User: Which surface of the target does the binder cover? The target is a PhoU domain-containing protein from Dictyobacter, possibly a single domain, and the binder is an antibody Fv.

Target: MAGSQVAVLRQQIESICFSMNRGLSGLASGTARHTFIVHKHMELQSAQEQLAHVIGDEKSIVTMCEIYERSVVDG

Starting design: VH: QVQLQESGPGLVKPSETLSLTCAVSGYSIIEMLGWGWIRQPPGKGLEWIGSISLGIFTKYNPSLKSRVTISVDTSKNQFSLKLSSVTAADTAVYYCAGSRSVRRGFDNWGQGTLVTVSS VL: QSVLTQPPSVSAAPGQKVTISCSGSSSIMGSNGVSWYQQLPGTAPKKLIYDDSKRPSGIPDRFSGSKSGTSATLGITGLQTGDEADYYCGTREDVFNVVFGGGTKLEIK

Co-folded model of the target and the binder:
């Protein structure tokens, strides 16, 4: 049960990061780009907070940052 | 070209809060992985104070964490440092810096600003 | 006391080669990339090397980096008087915490 919840929430975070990376590649600078990124950060924070209820604050933040670095960071 | 510039009072009285702002130009602050504050007491080495990742996830040097707050103002493309309850030991040059990846260290640094804590 | 240990100073003549070491525990040095920073007098640090051995664009190849075991090394060849500066290594202690070495003053004599 908890393991299944964690897997679902990890997939949600991965999907948000993937969407963020693709949208940044396709959007020019400006208001639309800024609004897109802000909304994605809000979605990411919401998913992280849900994960925190299952695995705790510290582990959820570490997990989310690891996923972000794999998905979005250049390199 | 990304440019960073620190601003804030150069003199702070003991027990008060040191408050600095870093203005970022040439890049949107929400598009980079992380932003950090580093300080250097006169004649001494570099000390990492803390960083904020993705505009929302903060981490602080354990030796300072009870006194530190780092935040982002996306509308002004700025991020800030507050360090409470300062003493003479907090006298240092304060740098802001940006990082595209935590694995790669800090790519872009501000010029630094001296903050003196004195009565 | 720094988590990363560097010699306090090194010196060499113009045109020579120098190396600067940076050592730490296996937990810090084993899986985390080491960066090197140059701080010229009165200026902000500038990144010279990242991920142990990679140079950012615009850094000349006479600056090199390597890591073996728990020790990282910055190498500088063809020393110029303009290389006189403080040099810092840095890495992550964990996912988020950043640590710097104590710094090494390079004197060109």
């Amino acid at each position: 049960m908890a393991g299944s919840q964690v897997a679902v929430l990890r997939q949600q975070i991965e999907s948000i990061c993937f969407s963020m990376n693709r949208g940044l590649s396709g959007l020019a600078s400006g208001t639309a780009r800024h609004t897109f990124i802000v909304h994605k950060h809000m979605e990411l924070q919401s998913a992280q907070e849900q994960l925190a209820h299952v695995i705790g604050d510290e582990k959820s933040i570490v997990t989310m940052c690891e996923i972000y670095e794999r998905s979005v960071v250049d390199g | 070209q990304v440019q960073l510039q620190e601003s804030g009072p150069g003199l702070v009285k003991p027990s008060e809060t040191l408050s600095l702002t870093c203005a970022v130009s040439g890049y949107s602050i929400i598009e980079m992985l992380g932003w950090g504050w580093i300080r250097q007491p006169p004649g001494k080495g570099l000390e990492w104070i803390g960083s904020i990742s993705l505009g929302i996830f903060t981490k602080y040097n354990p030796s300072l964490k009870s006194r530190v707050t780092i935040s982002v103002d996306t509308s002004k493309n700025q991020f800030s440092l507050k360090l409470s309850s300062v003493t003479a030991a907090d006298t240092a040059v304060y740098y802001c810096a940006g990082s595209r990846s935590v694995r790669r260290g800090f790519d872009n640094w501000g010029q630094g600003t001296l903050v003196t804590v004195s009565s | 006391q720094s988590v990363l240990t560097q010699p306090p100073s090194v010196s060499a003549a113009p045109g020579q080669k120098v190396t600067i070491s940076c050592s730490g525990s296996s937990s810090i040095m084993g899986s985390n990339g080491v960066s090197w920073y140059q701080q010229l007098p009165g200026t902000a640090p500038k990144k010279l090397i990242y991920d142990d051995s990679k140079r950012p664009s615009g850094i000349p190849d006479r600056f090199s980096g390597s890591k073996s075991g728990t020790s990282a090394t910055l190498g500088i060849t063809g020393l110029q008087t303009g290389d006189e500066a403080d040099y810092y290594c840095g890495t992550r202690e964990d996912v988020f915490n950043v640590v710097f070495g104590g710094g090494t003053k390079l004197e060109i004599k």

Advisor: It covers a mostly helical face and an adjoining loop near the C-terminus. All structures and binding effects here are computed, and none is measured. HC and LC denote the binder's heavy and light chains, each numbered sequentially. Each variant is compared with its parent, the best design so far.

User: The starting design has no reliable pose, so its contacts are unknown. After HC L54F/F57Y in CDR-H2, is it predicted to bind more or less avidly?

Advisor: More avidly, it seems, and this becomes the parent. HC F54 lies against target H41, M64, C65 and Y68, while HC Y57 meets I61 and M64 and hydrogen-bonds to Q48. A broader hydrophobic surface and a new hydroxyl could both help.

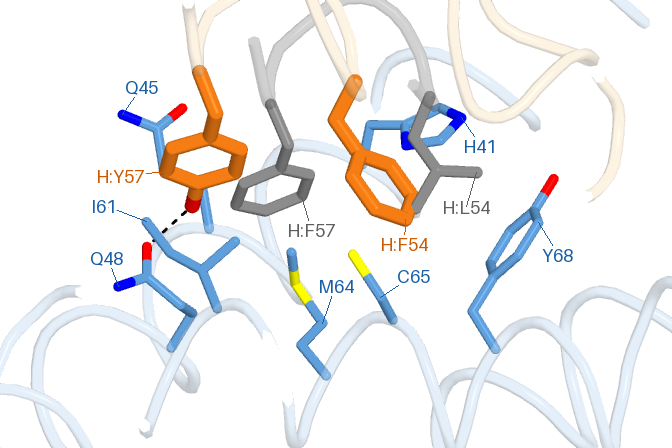
HC L54F/F57Y near target H41, Q48, M64 and Y68, with old side chains gray, new ones orange and target residues blue. Each close-up shows one of several predicted models, with close polar atoms joined by dashes; a bond that most other predictions lack is treated as absent in the text.

User: HC I30 in CDR-H1 touches target I37, V38 and H41, and its backbone hydrogen-bonds to H41. What verdict would you give I30T?

Advisor: Unfavourable; predicted binding goes down, and the parent stays. The model no longer places the binder with confidence. Threonine is probably too small and polar for this greasy patch.

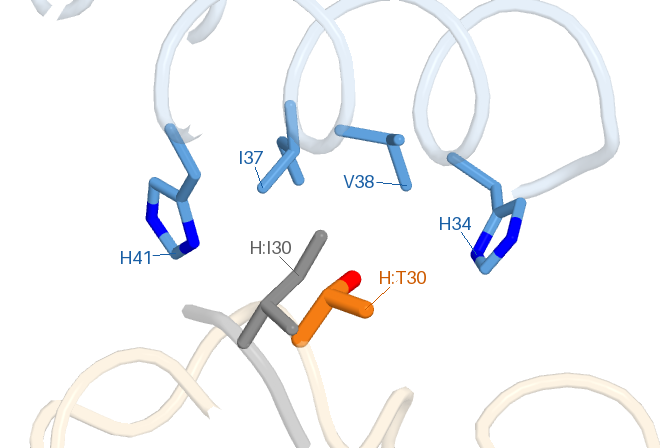
HC I30T beside target I37, V38 and H41.

User: HC S28, in the same loop, only grazes target H34 and I37. Tag the S28L variant as better, worse or a tie.

Advisor: Better, by prediction, so it is carried forward. The leucine rests against target H34, and elsewhere LC F96 gains contact with V62. The longer side chain likely covers surface that serine hardly reaches.

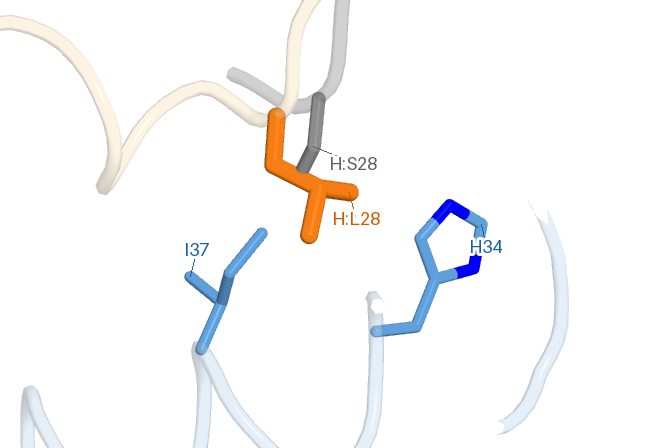
HC S28L beside target H34 and I37.

User: HC L28 now touches target H34, and LC V95 in CDR-L3 touches V62. Predict the effect of HC L28W/LC V95K on complex formation.

Advisor: It is predicted to be about unaffected, so neither replacement is kept. Both contacts persist, and LC K95 adds a salt bridge to target E66. An exposed ion pair may gain little over contact with water, though the two replacements could also offset each other.

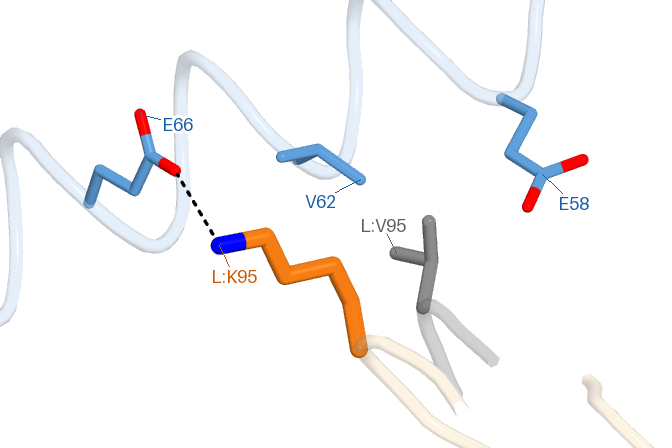
LC V95K near target V62 and E66.

User: HC I30 sits against target I37, V38 and H41, while HC V102 in CDR-H3 brushes E69. How would I30L/V102L change the interaction?

Advisor: It is expected to strengthen it, giving a new parent. HC L30 covers the same patch, with a backbone hydrogen bond to target H41. HC L102 reaches C65 and bonds to E69 through its backbone, and HC L28 picks up R33. The leucines may fit more snugly, but neither can be credited alone.

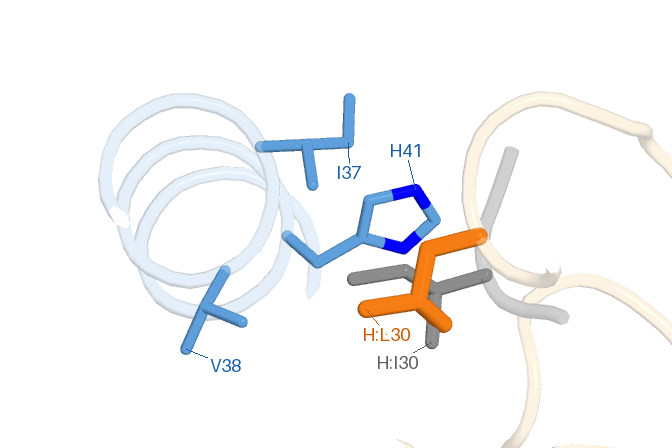
HC I30L beside target I37, V38 and H41.

User: In this parent, HC Y57 touches target I61. After Y57V, is predicted binding more or less avid?

Advisor: Less avid, so tyrosine stays. Valine still touches target I61 and HC F54 gains L44, but HC E31 loses a backbone hydrogen bond to Y68. A short side chain may fill the space less well than a ring.

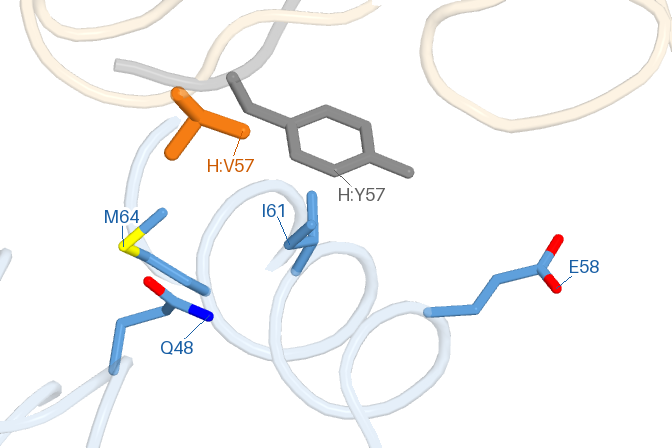
HC Y57V near target Q48, I61 and M64.

User: HC E31 in CDR-H1 contacts target L24, forms a salt bridge with R33 and bonds to Y68 through its backbone. Your verdict on E31W?

Advisor: Unfavourable; computed binding falls, and it is dropped. Tryptophan keeps the backbone bond and touches target L24, I37 and V72, while HC L28 gains I37. The salt bridge is gone, however, and the added hydrophobic contact apparently cannot make up for it.

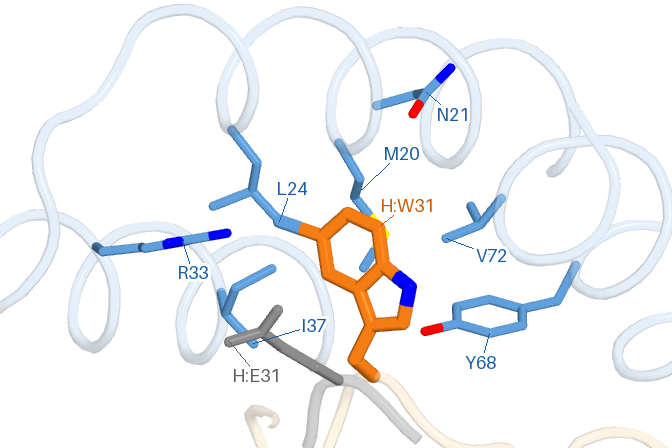
HC E31W among target L24, R33, I37, Y68 and V72.

User: LC F96 in CDR-L3 lies against target E58, I61 and V62. Is F96M better, worse or a tie?

Advisor: Better in the predictions, and it joins the parent. Methionine keeps only target I61, but HC F54 gains L44 and HC Y57 regains Q48, hydrogen bond included. A slimmer, flexible side chain may let CDR-H2 settle more closely.

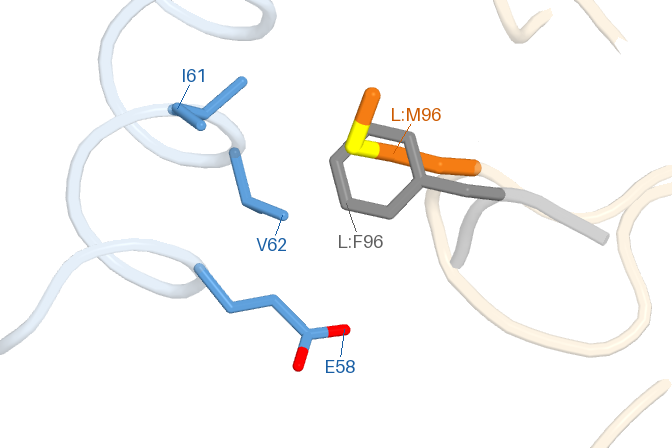
LC F96M beside target E58, I61 and V62.

User: HC Y57 now contacts target Q48, I61 and M64, hydrogen-bonding to Q48. What does Y57F do to complex formation?

Advisor: It is predicted to leave it much the same, so the parent stands. The ring keeps all those neighbours, although the hydrogen bond goes and LC M96 slips off target I61. The hydroxyl therefore seems dispensable.

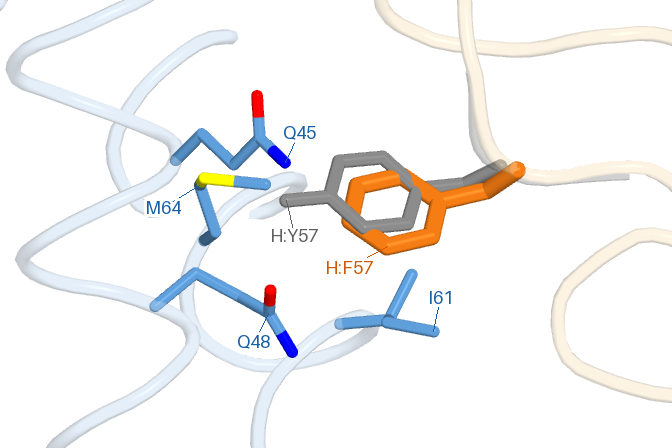
HC Y57F beside target Q48, I61 and M64.

User: With that tyrosine still against target Q48, I61 and M64, how would HC Y57E change the interaction?

Advisor: It would weaken it greatly, according to the model, and is not kept. No dependable pose remains. Glutamate removes the ring and puts a charge beside nonpolar side chains, where shedding water is probably costly.

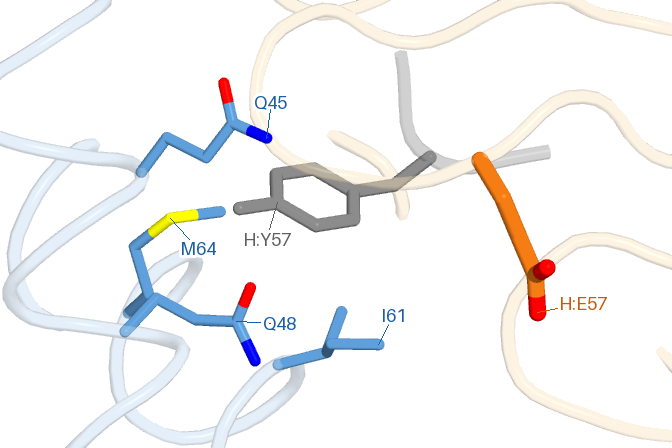
HC Y57E near target Q48, I61 and M64.

User: LC R92 in CDR-L3 makes only glancing contact with target E69. After R92N, is the binder expected to bind more or less avidly?

Advisor: Apparently neither; predicted binding looks unchanged, and arginine stays. Asparagine makes no lasting contact, while HC R103 forms a salt bridge with target E69 and LC V95 gains C65. The position seems peripheral, or the other arginine may compensate.

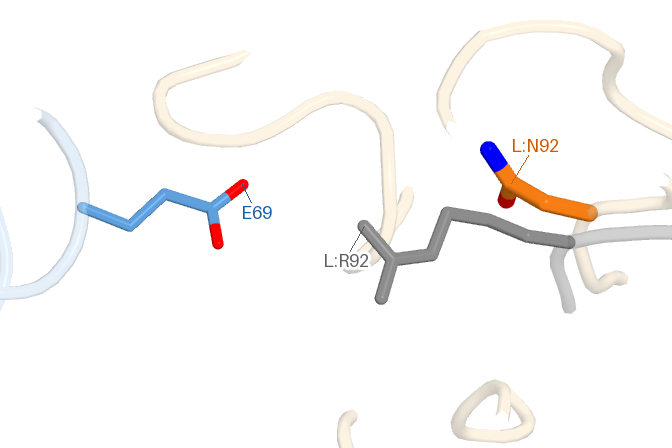
LC R92N near target E69.

User: HC F54 touches target H41, L44, M64, C65 and Y68, and HC Y57 touches Q48, I61 and M64. What is your verdict on F54L/Y57F, which restores the starting residues?

Advisor: Strongly unfavourable; predicted binding drops steeply, so the parent stays. HC L54 keeps only target M64 and Y68, HC F57 keeps only I61, and LC M96 loses I61. Since Y57F alone is about neutral, the loss points mainly to HC 54, where a ring seems to span the helices better than leucine.

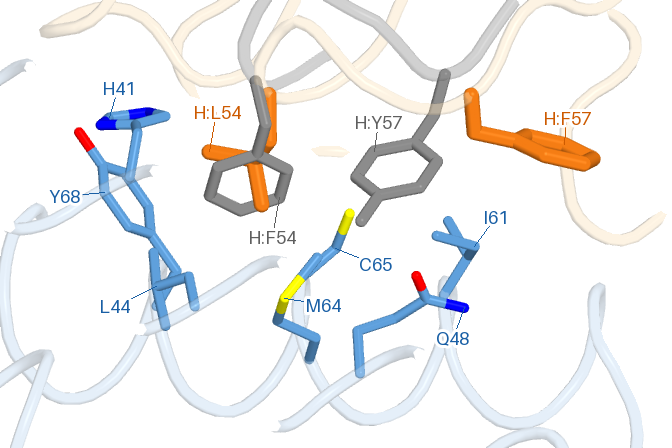
HC F54L/Y57F among target H41, L44, Q48, I61, M64 and Y68.

User: HC E31 has its salt bridge to target R33 in this parent. Tag E31G as better, worse or a tie.

Advisor: Far worse, as modelled, and it is set aside. Glycine makes a backbone bond to target Y68 and HC L33 gains C65, but the bridge to R33 disappears, as does that between HC K59 and target E58. With both tryptophan and glycine faring badly, the charge probably matters; glycine may also loosen the loop.

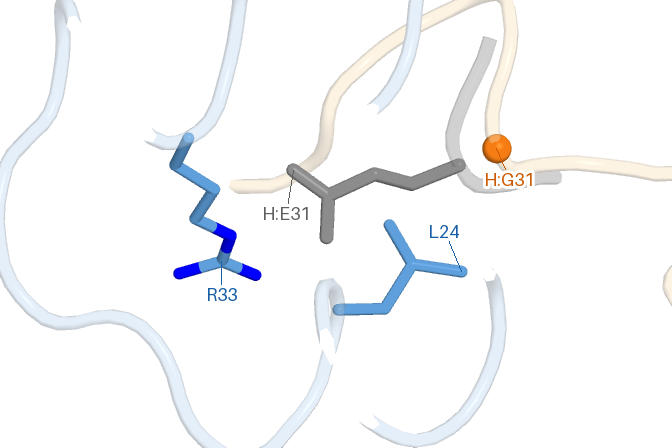
HC E31G near target L24 and R33.

User: HC L30 covers target I37, V38 and H41, with its backbone bonded to H41. Predict the effect of L30M on complex formation.

Advisor: It is predicted to be strongly disfavoured, so leucine remains. Methionine keeps its contacts with target H41 but loses I37 and V38, although HC E31 picks up I37. Taken with the threonine variant, this suggests the patch needs a side chain that is both branched and nonpolar.

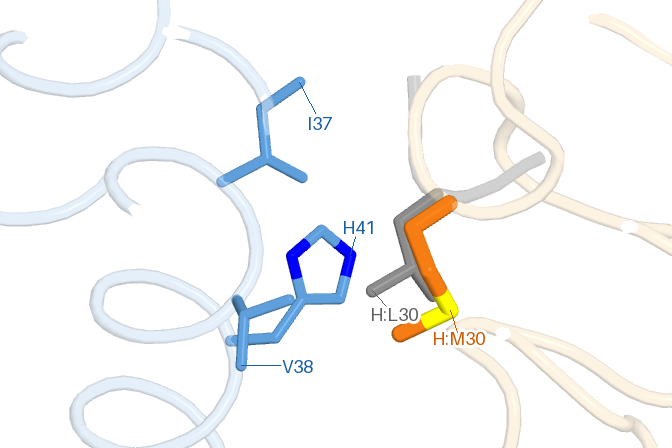
HC L30M beside target I37, V38 and H41.

User: HC I56 in CDR-H2 leans on target Q45. How would I56S change the interaction?

Advisor: It is expected to weaken it, and the parent is retained. Serine hardly reaches target Q45. CDR-H1 contacts shift too: HC L30 loses I37 and V38 and HC L28 loses R33, while HC L28 and E31 gain I37 and HC L33 gains C65. Isoleucine's bulk may help keep the binder seated.

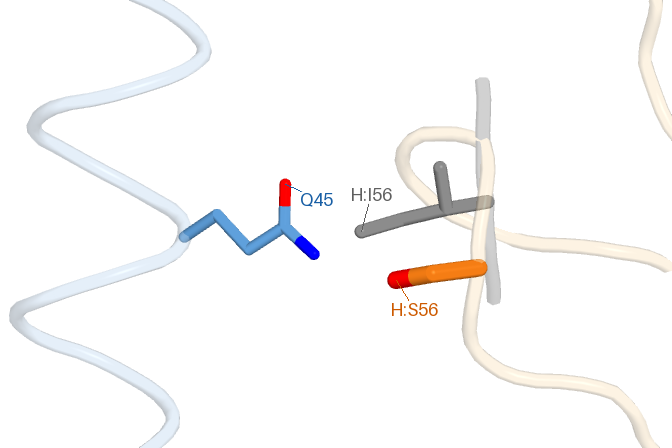
HC I56S beside target Q45.

User: In CDR-H3, HC S101 touches target E69 and V73 and hydrogen-bonds to E69, while HC L102 now only skims E69. After S101L/L102F, is predicted binding more or less avid?

Advisor: More avid, it seems, and both are carried forward. HC L101 gives up serine's hydrogen bond and lies against target E69 and V72. HC F102 bonds to E69 through its backbone, and HC R103 also closes on E69. Larger nonpolar residues may seat the loop better, though their separate contributions are unknown.

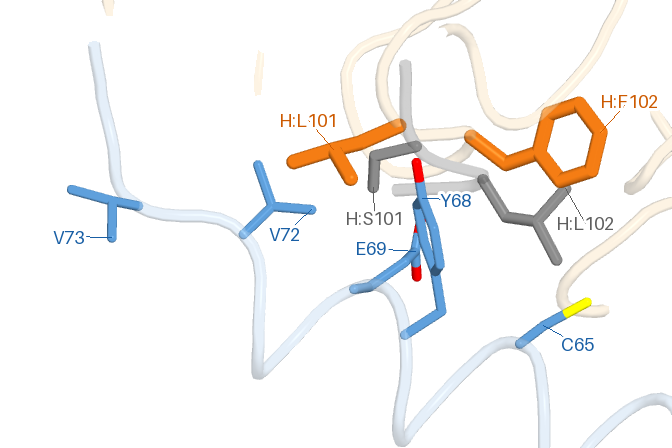
HC S101L/L102F near target Y68, E69, V72 and V73.

User: HC M32 in CDR-H1 has only slight contact with target Y68. What verdict would you give M32P?

Advisor: Very unfavourable; computed binding falls sharply, and methionine stays. Proline touches target M20, L24 and Y68, but HC L30 loses V38 and HC F54 loses C65. Its rigid backbone may reshape the loop and displace more valuable contacts.

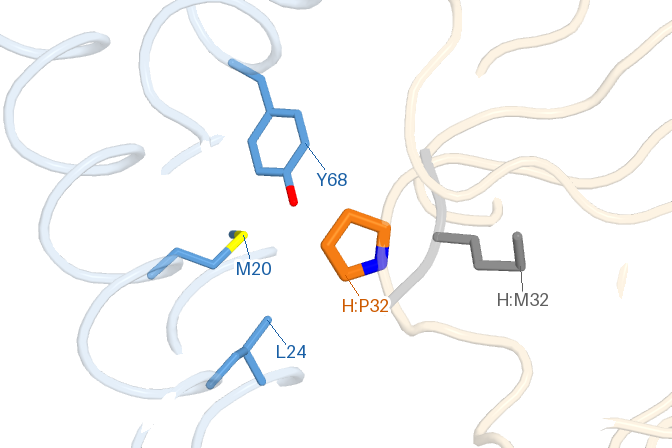
HC M32P near target M20, L24 and Y68.

User: HC G55 in CDR-H2 has no persistent contact with the target. Is G55A better, worse or a tie?

Advisor: Worse, by prediction, so glycine is kept. Alanine makes no steady contact either, so contacts do not explain the result. The turn may need a backbone shape that glycine adopts more easily.

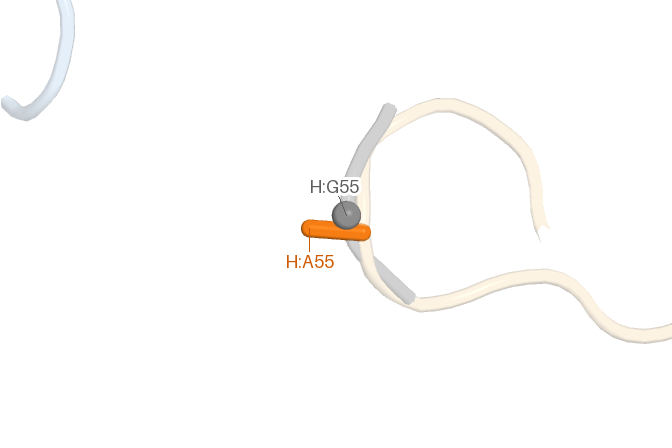
HC G55A, with no target residue close enough to be drawn.

User: Which design is best overall?

Advisor: The one carrying HC S28L/I30L/L54F/F57Y/S101L/V102F and LC F96M. It is predicted to bind far better than the start, though its modelled interface is only moderately confident.

Final design: VH: QVQLQESGPGLVKPSETLSLTCAVSGYLILEMLGWGWIRQPPGKGLEWIGSISFGIYTKYNPSLKSRVTISVDTSKNQFSLKLSSVTAADTAVYYCAGSRLFRRGFDNWGQGTLVTVSS VL: QSVLTQPPSVSAAPGQKVTISCSGSSSIMGSNGVSWYQQLPGTAPKKLIYDDSKRPSGIPDRFSGSKSGTSATLGITGLQTGDEADYYCGTREDVMNVVFGGGTKLEIK

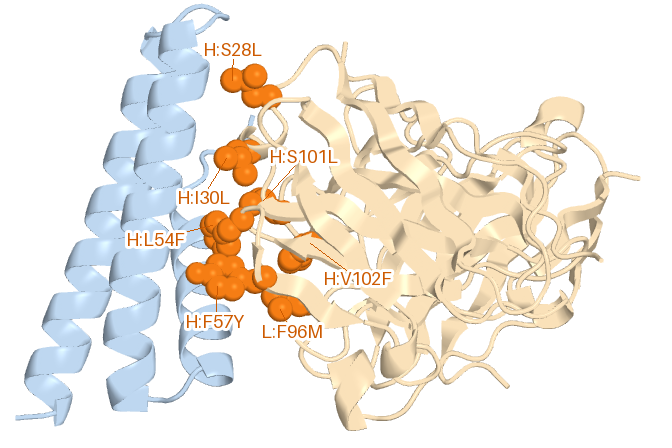
The final complex, with the target pale blue, the binder pale orange and side chains that differ from the start as orange spheres.

User: What does this target want from a binder?

Advisor: The predictions favour hydrophobic cover across its helices, mostly from the heavy chain. That means phenylalanine at HC 54 against target H41, L44, M64, C65 and Y68, and tyrosine or phenylalanine at HC 57 against Q48, I61 and M64. They also favour a branched nonpolar residue at HC 30 for I37 and V38, leucine at HC 28 for R33 and H34, and isoleucine over serine at HC 56 for Q45.

Near target E69 and V72, HC L101 and F102 are favoured as a pair, and methionine is preferred to phenylalanine at LC 96. Among the charges, HC E31 opposite target R33 has the best support. HC K59 and R104 pair with target E58 and D74, but no variant tests them directly.

The predictions argue against threonine or methionine at HC 30, losing the acid at HC 31, and a small or acidic residue at HC 57. Proline at HC 32 and alanine at HC 55 are also disfavoured, which suggests that loop shape matters even where the parent residue scarcely meets the target.